The target was a bacterial gluconate 2-dehydrogenase subunit 3 family protein.

Target sequence: MEKPAVYKQVIDHLVEECKSGQGQIGPARARQGVWNANATADFIPEQHKINVLLSELTEEQRDILAGVLEQQFSAGVFESLKALEIFAIKPFEDGYEGSPYNDFIGRLTLDDWAWPDESQR

Starting nanobody, numbered sequentially along the chain: EVQLVESGGRLVRTGGSLRLSCAASGSNSLLFWIGWFRQAPGKEREVVALIFPGLGITWHADFVKGRFTISRDNAKNTVYLQMNSLKPEDTAVYYCAARLAGRSEKYWGQGTQVTVSS

Co-folded model of the target and the binder:
């Protein structure tokens, strides 16, 4: 019965990265209107171009962009978990018959979502 | 602000079909996800099916796969849940819910009762 604890921790870590961790860094920068305050045309020109773009957008447009960035980060997690399932990589298979992709979506969309009955497949 | 109104819940026999509707209104922001949740008496709320409109993805929980289908009519701003091959364990209050892209708030409808009799 120990095996599900580490699995649950992995799923909830990925959810937390989407909700308040790495997946929110880009969105926050977009809403702020500054991607990297230190970037200039001569120093980190790629990020300077992002600063210029953000300075030309309205607050509403920056909010839309922030949403796109958040969704793309979450999509990367979705597709990674789906790939594990498609290729039958089951690092926590014994004692837990759940789907990492489905468990992630449940935990992402409903904060106190109860873990499914592990006896069912 | 998003306002969600469900309809279509009723009593049906085992093996029957039912279509739920969720009319959405009141927001000029993009949706991250919209979909259906359910809660049976004495049980935790669970996610049934979702649409992620910005990603073009639909998702269905394993316990309804092959039986339920979520869809959206963008012109009517309405989300549907087609429920086929209904079982007594599908008995629950079904909720429409949504989250805006880049926002943490979830918006919930008031729910519609689905009862599946033997």
């Amino acid at each position: 019965m120990e095996k599900p604890a580490v699995y649950k921790q992995v799923i909830d870590h990925l959810v937390e990265e989407c909700k308040s961790g790495q997946g929110q860094i880009g969105p926050a920068r977009a809403r702020q209107g500054v991607w990297n305050a230190n970037a200039t045309a001569d120093f980190i020109p790629e990020q300077h171009k992002i600063n210029v773009l953000l300075s030309e957008l309205t607050e509403e447009q920056r909010d839309i962009l922030a949403g796109v960035l958040e969704q793309q980060f979450s999509a990367g997690v979705f597709e990674s978990l789906k790939a594990l399932e498609i290729f039958a990589i089951k690092p926590f298979e014994d004692g837990y018959e759940g789907s990492p992709y489905n468990d992630f979506i449940g935990r992402l969309t409903l904060d106190d979502w109860a873990w499914p009955d592990e006896s069912q497949r | 602000e998003v306002q969600l109104v469900e309809s279509g819940g009723r009593l049906v026999r085992t093996g029957g079909s039912l279509r739920l509707s969720c009319a959405a209104s009141g927001s000029n922001s993009l949706l991250f996800w919209i979909g259906w949740f359910r809660q049976a008496p004495g049980k935790e709320r669970e996610v049934v099916a979702l649409i992620f409109p910005g990603l073009g993805i639909t998702w269905h929980a394993d316990f309804v796969k092959g039986r339920f289908t979520i869809s959206r009519d963008n012109a009517k701003n309405t989300v549907y849940l087609q429920m086929n091959s209904l079982k007594p364990e599908d008995t629950a209050v079904y909720y429409c819910a949504a989250r805006l892209a880049g926002r943490s708030e979830k918006y919930w409808g008031q729910g519609t009762q689905v009862t599946v009799s033997s």

Every structure and binding outcome here came from a computed prediction of the interface, not from measurement.

Our model suggested that F52L/R103S hindered recognition of the target. The binder's Phe52, in CDR2, had rested against target Phe78, while its Arg103, in CDR3, had only grazed target Arg31. Neither new side chain held a steady contact. The smaller leucine may have left a hydrophobic patch uncovered, though the two replacements were not tested separately.

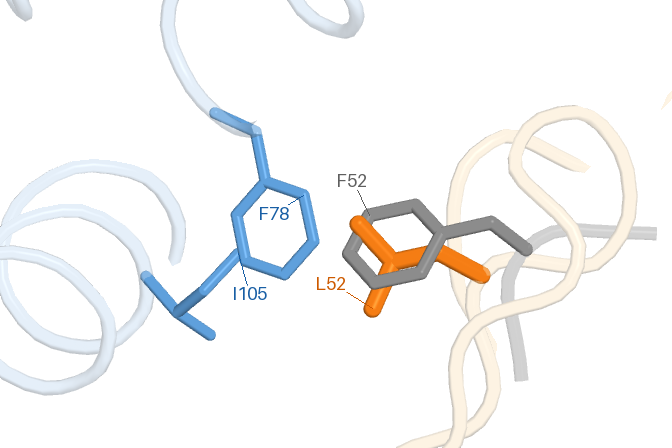
F52L beside target Phe78 and Ile105, with the old side chain in gray, the new one in orange and target residues in blue. Dashes in these pictures mark polar contacts in a single prediction; the discussion ignores those that don't recur across predictions.

Given F32Q/R99H, the model expected diminished binding. In the parent sequence, still the starting nanobody, Phe32 of CDR1 lay against target Gln71 and Ser74, and Arg99 of CDR3 formed a salt bridge with target Glu70. The design had no reliable pose, so the lost ring and charge were only possible explanations.

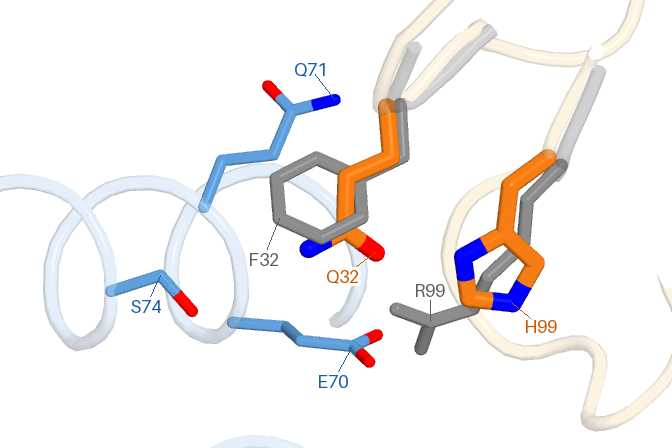
F32Q/R99H with target Glu70, Gln71 and Ser74.

Applied to this binder, L55I/G102S was predicted to be neutral for binding. Isoleucine in CDR2 covered target Gln71, Ala75 and Phe78, just as the similarly hydrophobic leucine had. Serine in CDR3 kept glycine's backbone hydrogen bond to target Glu70 and added a bond to target Arg31, without evident benefit.

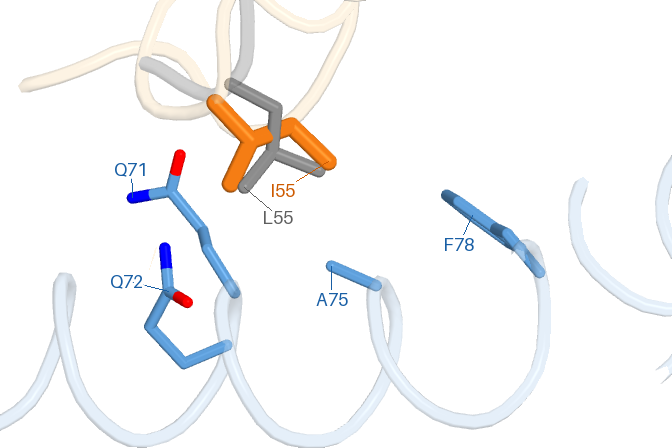
L55I with target Gln71, Gln72, Ala75 and Phe78.

The model suggested that F32Q/A101W greatly hindered recognition. This design again removed the ring lying on target Gln71 and Ser74, and it put tryptophan where a small CDR3 alanine had met target Gly67. Crowding against that helix was plausible, but there was no dependable pose to confirm it.

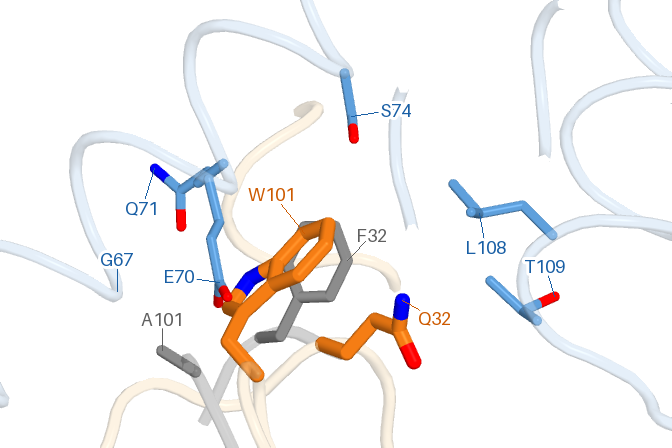
F32Q/A101W with target residues including Gly67, Glu70, Gln71 and Ser74.

With L50N/K106F, binding was expected to be sharply diminished. The binder's Leu50 had packed against target Thr109, and its Lys106 had bonded to that residue's backbone and paired with target Asp111. The model could not place this design confidently. A polar side chain at a packing site, a bulky ring in place of a charge, or both could have been responsible.

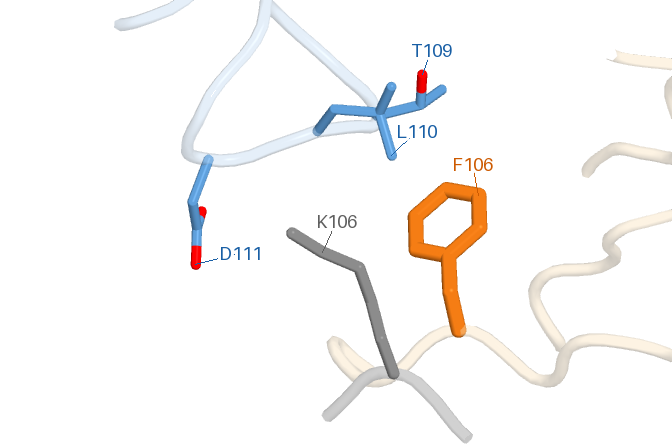
K106F with target Thr109, Leu110 and Asp111.

F52Y/W59Y was predicted to be neutral for binding. The binder's Tyr52 gave up target Phe78 for packing against Ile105 and a hydrogen bond to Thr109. Its Tyr59 met target Trp113, whereas tryptophan had engaged Tyr101, Asn102 and Ile105. Gains and losses, here and elsewhere, seemed to balance.

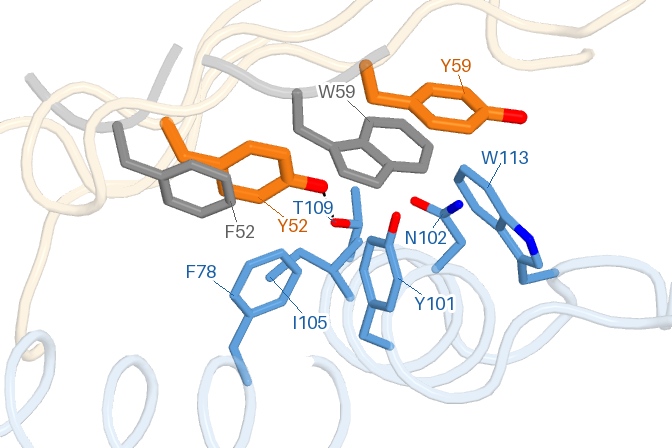
F52Y/W59Y with target Phe78, Tyr101, Asn102, Ile105, Thr109 and Trp113.

Our model suggested that N28I/L30I did not appreciably affect recognition. Binder position 28 had no steady contact before or after, and position 30 went from brushing target Ile64 to brushing both Ile64 and Gln71. These CDR1 side chains apparently stayed at the fringe of the interface.

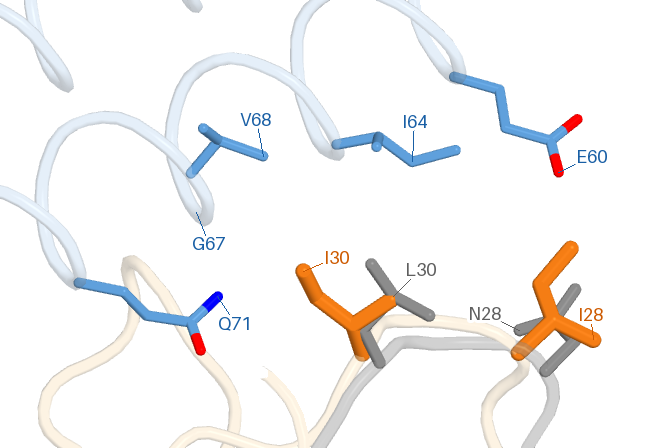
N28I/L30I with target residues including Glu60, Ile64 and Gln71.

Given L50G/G54R, the model expected much weaker binding. One CDR2 replacement deleted the side chain resting on target Thr109, and the other put a long, charged arginine where glycine had skimmed target Gln71. A cavity or a clash might have followed, but no trustworthy pose emerged.

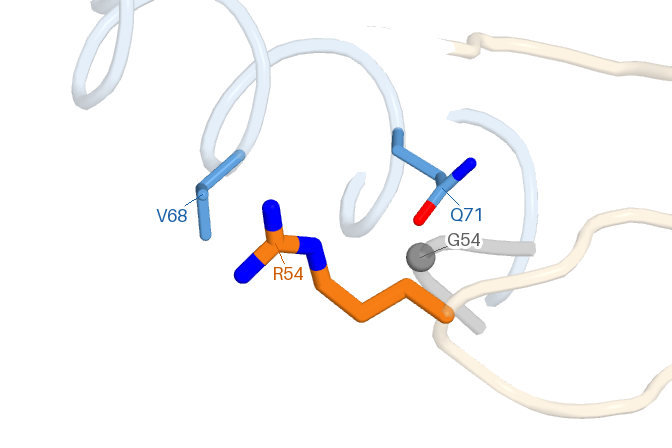
G54R with target Val68 and Gln71.

Applied to the still unchanged starting binder, L30V/F52W was predicted to be highly beneficial. Where phenylalanine had packed only against target Phe78, the binder's Trp52 reached Gln71, Ser74, Ala75, Phe78 and Ile105, and hydrogen bonded to Ser74. Tryptophan's broad ring system and NH donor seemed well suited to this partly polar surface spanning two helices.

Meanwhile, the binder's Val30 settled against target Ile64 and its Val47 against target Ile105, although its Leu55 left Ala75 and Phe78. The contacts changed most at position 52, but neither replacement was tested alone. Both were carried forward as the new parent sequence.

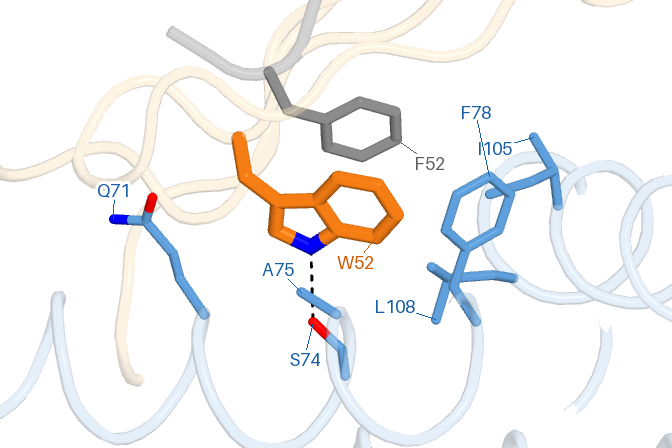
F52W with target Gln71, Ser74, Ala75, Phe78, Ile105 and Leu108.

The model suggested that F32K/L55T severely hindered recognition relative to this new parent. The binder's Phe32 had covered target Glu70, Gln71 and Ser74, and its Leu55 had covered Gln71 and Gln72. The design's placement was uncertain, but this helix may have favored nonpolar packing despite its polar residues.

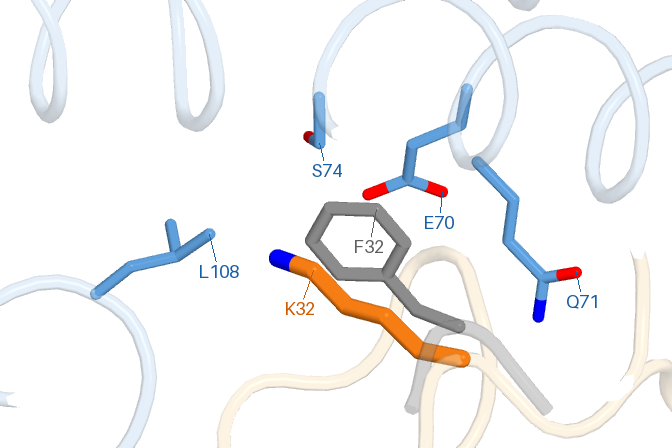
F32K with target Glu70, Gln71, Ser74 and Leu108.

Given W52M/L55Y, binding was expected to be greatly diminished. Methionine lacked both tryptophan's flat face and its donor for target Ser74, while tyrosine added bulk where leucine had met target Gln71 and Gln72. With no convincing pose, the cause remained open.

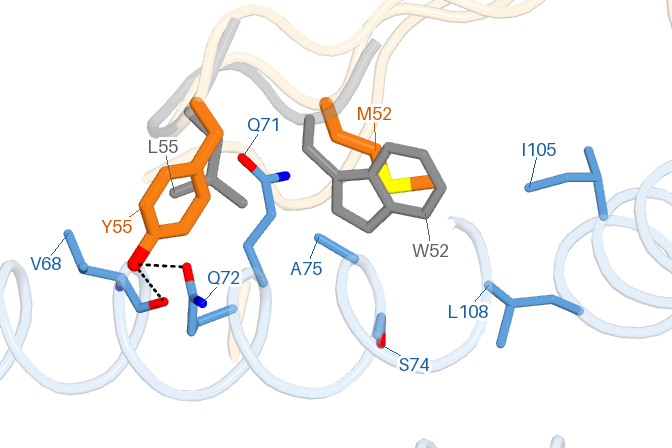
W52M/L55Y with target residues including Gln71, Gln72, Ser74 and Ile105.

In the parent sequence, W52L/I57T was predicted to be strongly detrimental. The binder's Thr57 still touched target Phe78, as isoleucine had, but its Leu52 kept only Ile105 among tryptophan's partners and made no hydrogen bond to Ser74. The pose also shifted. This echoed the earlier F52L design and suggested that leucine was too small for the site.

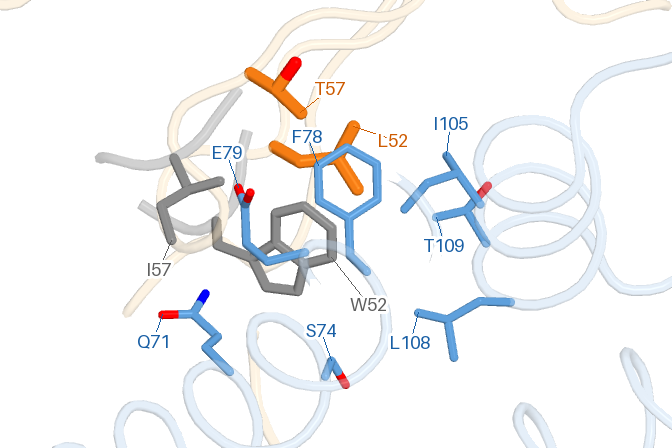
W52L/I57T with target residues including Gln71, Ser74, Phe78 and Ile105.

Our model suggested that W33S/W59F greatly hindered recognition. The binder's Ser33 hardly reached target Thr109, where tryptophan had packed. Its Phe59 met target Trp113, giving up Phe78, Tyr101, Ile105 and the hydrogen-bonded Asn102. The pose shifted, taking binder Phe32 off the target's Glu70 helix, so one or both tryptophans probably helped hold the nanobody in register.

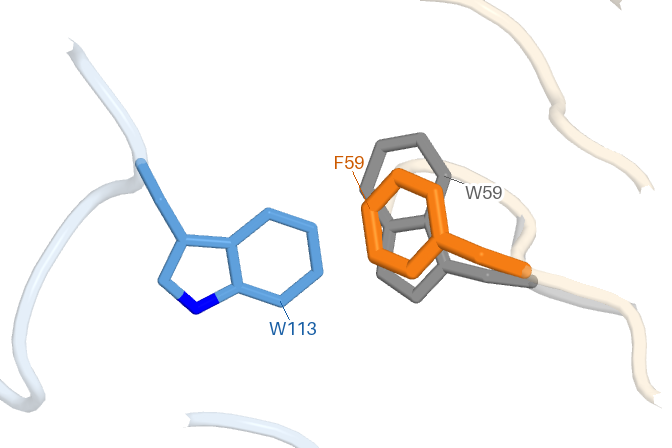
W59F near target Trp113, with the old binder laid onto the new pose.

Given N28D/L50T, the model expected much poorer binding. The binder's Asp28 brought a negative charge close to target Glu60, and its shorter Thr50 only grazed Ile105 and Thr109, where leucine had packed. Binder Trp52 also lost its hydrogen bond to target Ser74. Repulsion and looser packing may both have contributed.

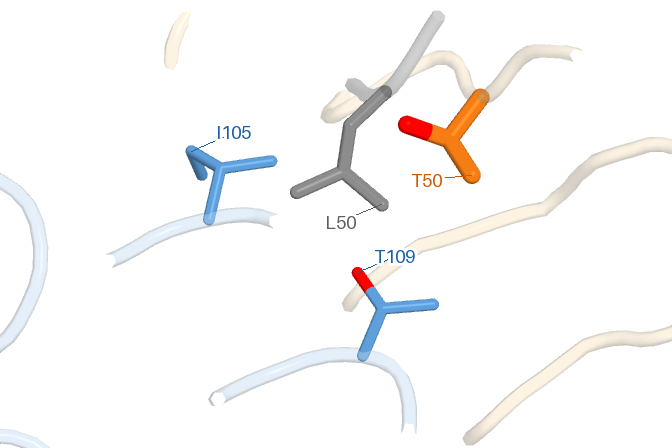
L50T with target Ile105 and Thr109.

Applied to the parent sequence, R99I/G102Y was predicted to be very detrimental. The binder's Arg99 had formed a salt bridge with target Glu70 and bonded to the backbone of Lys19, which an isoleucine side chain could not do. Tyrosine may also have crowded the spot where glycine's backbone bonded to Glu70. The pose was too uncertain to tell.

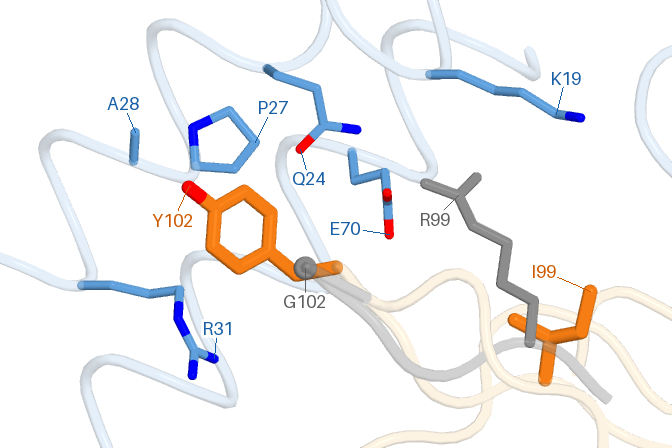
R99I/G102Y with target residues including Lys19, Gln24, Arg31 and Glu70.

The model suggested that A101S/K106T enhanced recognition. Alanine had only skimmed target Arg31, Gly67 and Glu70, whereas the binder's Ser101 hydrogen bonded to both Arg31 and Glu70. A small hydroxyl, able to donate and accept, seemed a good match for those opposite charges.

The binder's Thr106 gave up lysine's bonds to target Thr109 and Asp111, and its Arg99 lost the Glu70 salt bridge and sat near the like-charged target Lys19. The new hydrogen bonds may have outweighed these losses, though the credit could not be divided between the replacements. This design became the parent sequence.

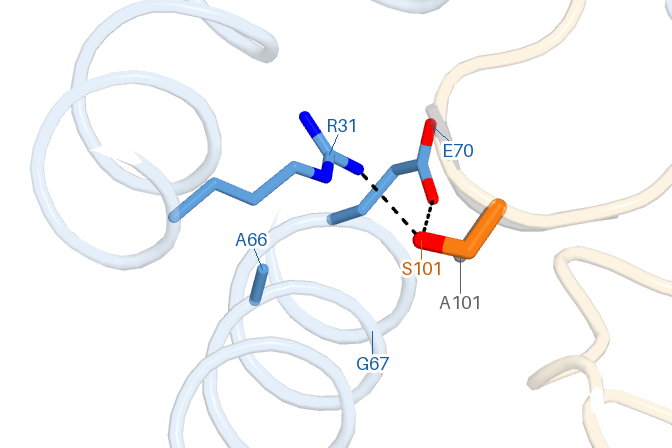
A101S with target Arg31, Ala66, Gly67 and Glu70.

With G54H/S101R, the model expected sharply diminished binding. The binder's His54 kept a backbone bond to target Gln71 and added contacts with Val68 and Gln71. Its Arg101 stretched along the target from Asp63 to Glu70, but traded serine's hydrogen bonds for a positive charge near Arg31. Binder Val30 lost its packing and Gly102 its bond to Glu70. Repulsion and displacement apparently cost more than the added contacts returned.

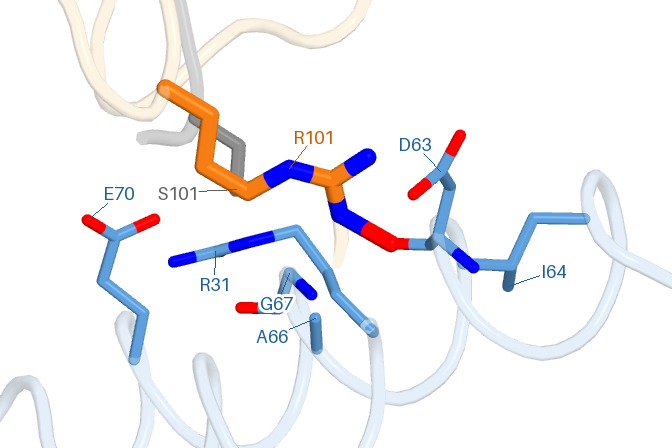
S101R with target residues including Arg31, Asp63, Gly67 and Glu70.

S101T/G102L was predicted to be detrimental to binding. Despite retaining a hydroxyl, the binder's Thr101 lost the bonds to target Arg31 and Glu70. Its Leu102 kept the backbone bond to Glu70 and packed against target Cys18, Glu70 and Leu108, but in a different pose. The extra bulk may not have fitted the parent's arrangement.

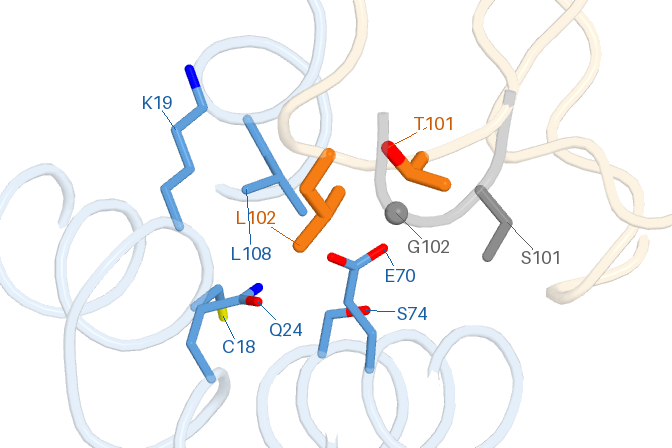
S101T/G102L near target Cys18, Glu70 and Leu108, with the old binder laid onto the new pose.

Our model suggested that N28T/W33F strongly hindered recognition. The binder's Thr28 brushed target Glu60 and Ile64, where asparagine had held no contact, and its Phe33 still met Thr109. These local changes did not explain so large a drop. Packing was also lost at binder Val30, Val47 and Leu50, hinting at a wider loosening.

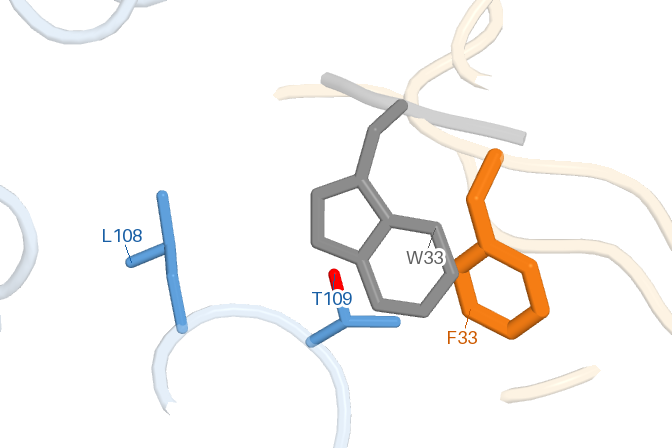
W33F with target Leu108 and Thr109.

The best design overall carried L30V/F52W/A101S/K106T. It was predicted to bind far better than the starting nanobody, with moderate confidence in the modelled interface.

Final sequence: EVQLVESGGRLVRTGGSLRLSCAASGSNSVLFWIGWFRQAPGKEREVVALIWPGLGITWHADFVKGRFTISRDNAKNTVYLQMNSLKPEDTAVYYCAARLSGRSETYWGQGTQVTVSS

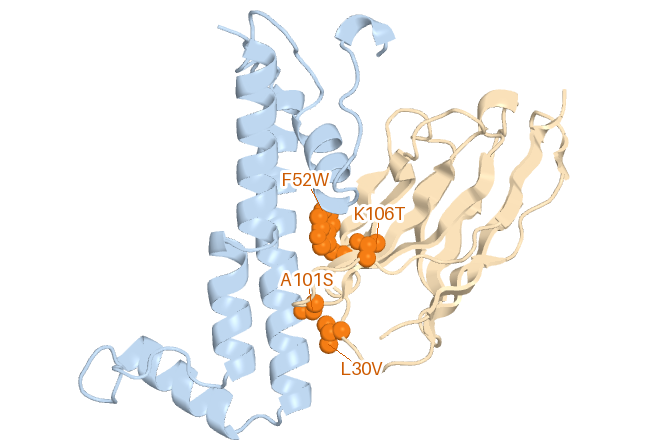
The whole final complex, with the target in pale blue, the binder in pale orange and side chains that differ from the start as orange spheres.

Above all, the predictions favored a binder that laid aromatic side chains across the target helices bearing Gln71 and Ile105. The preferred design had Trp52 bridging the two and bonding to target Ser74, Phe32 against target Glu70, Gln71 and Ser74, Trp33 on target Thr109, and Trp59 around target Asn102. The binder's Val30, Leu50 and Leu55 added nonpolar packing. In CDR3, the predictions favored small residues, with Ser101 bonding to target Arg31 and Glu70, and Gly102 offering its backbone to Glu70. Salt bridges from binder positions 99 and 106 appeared dispensable.

Because replacements came in pairs, the lesson at each position remained an inference. On the starting binder, isoleucine at 55 with serine at 102 was tolerated, as were tyrosines at 52 and 59 together. The predictions disfavored designs with nonaromatic residues at binder positions 32 or 52, smaller ones at 33 or 50, bulky ones at 101 or 102, or a like charge beside target Arg31 or Glu60.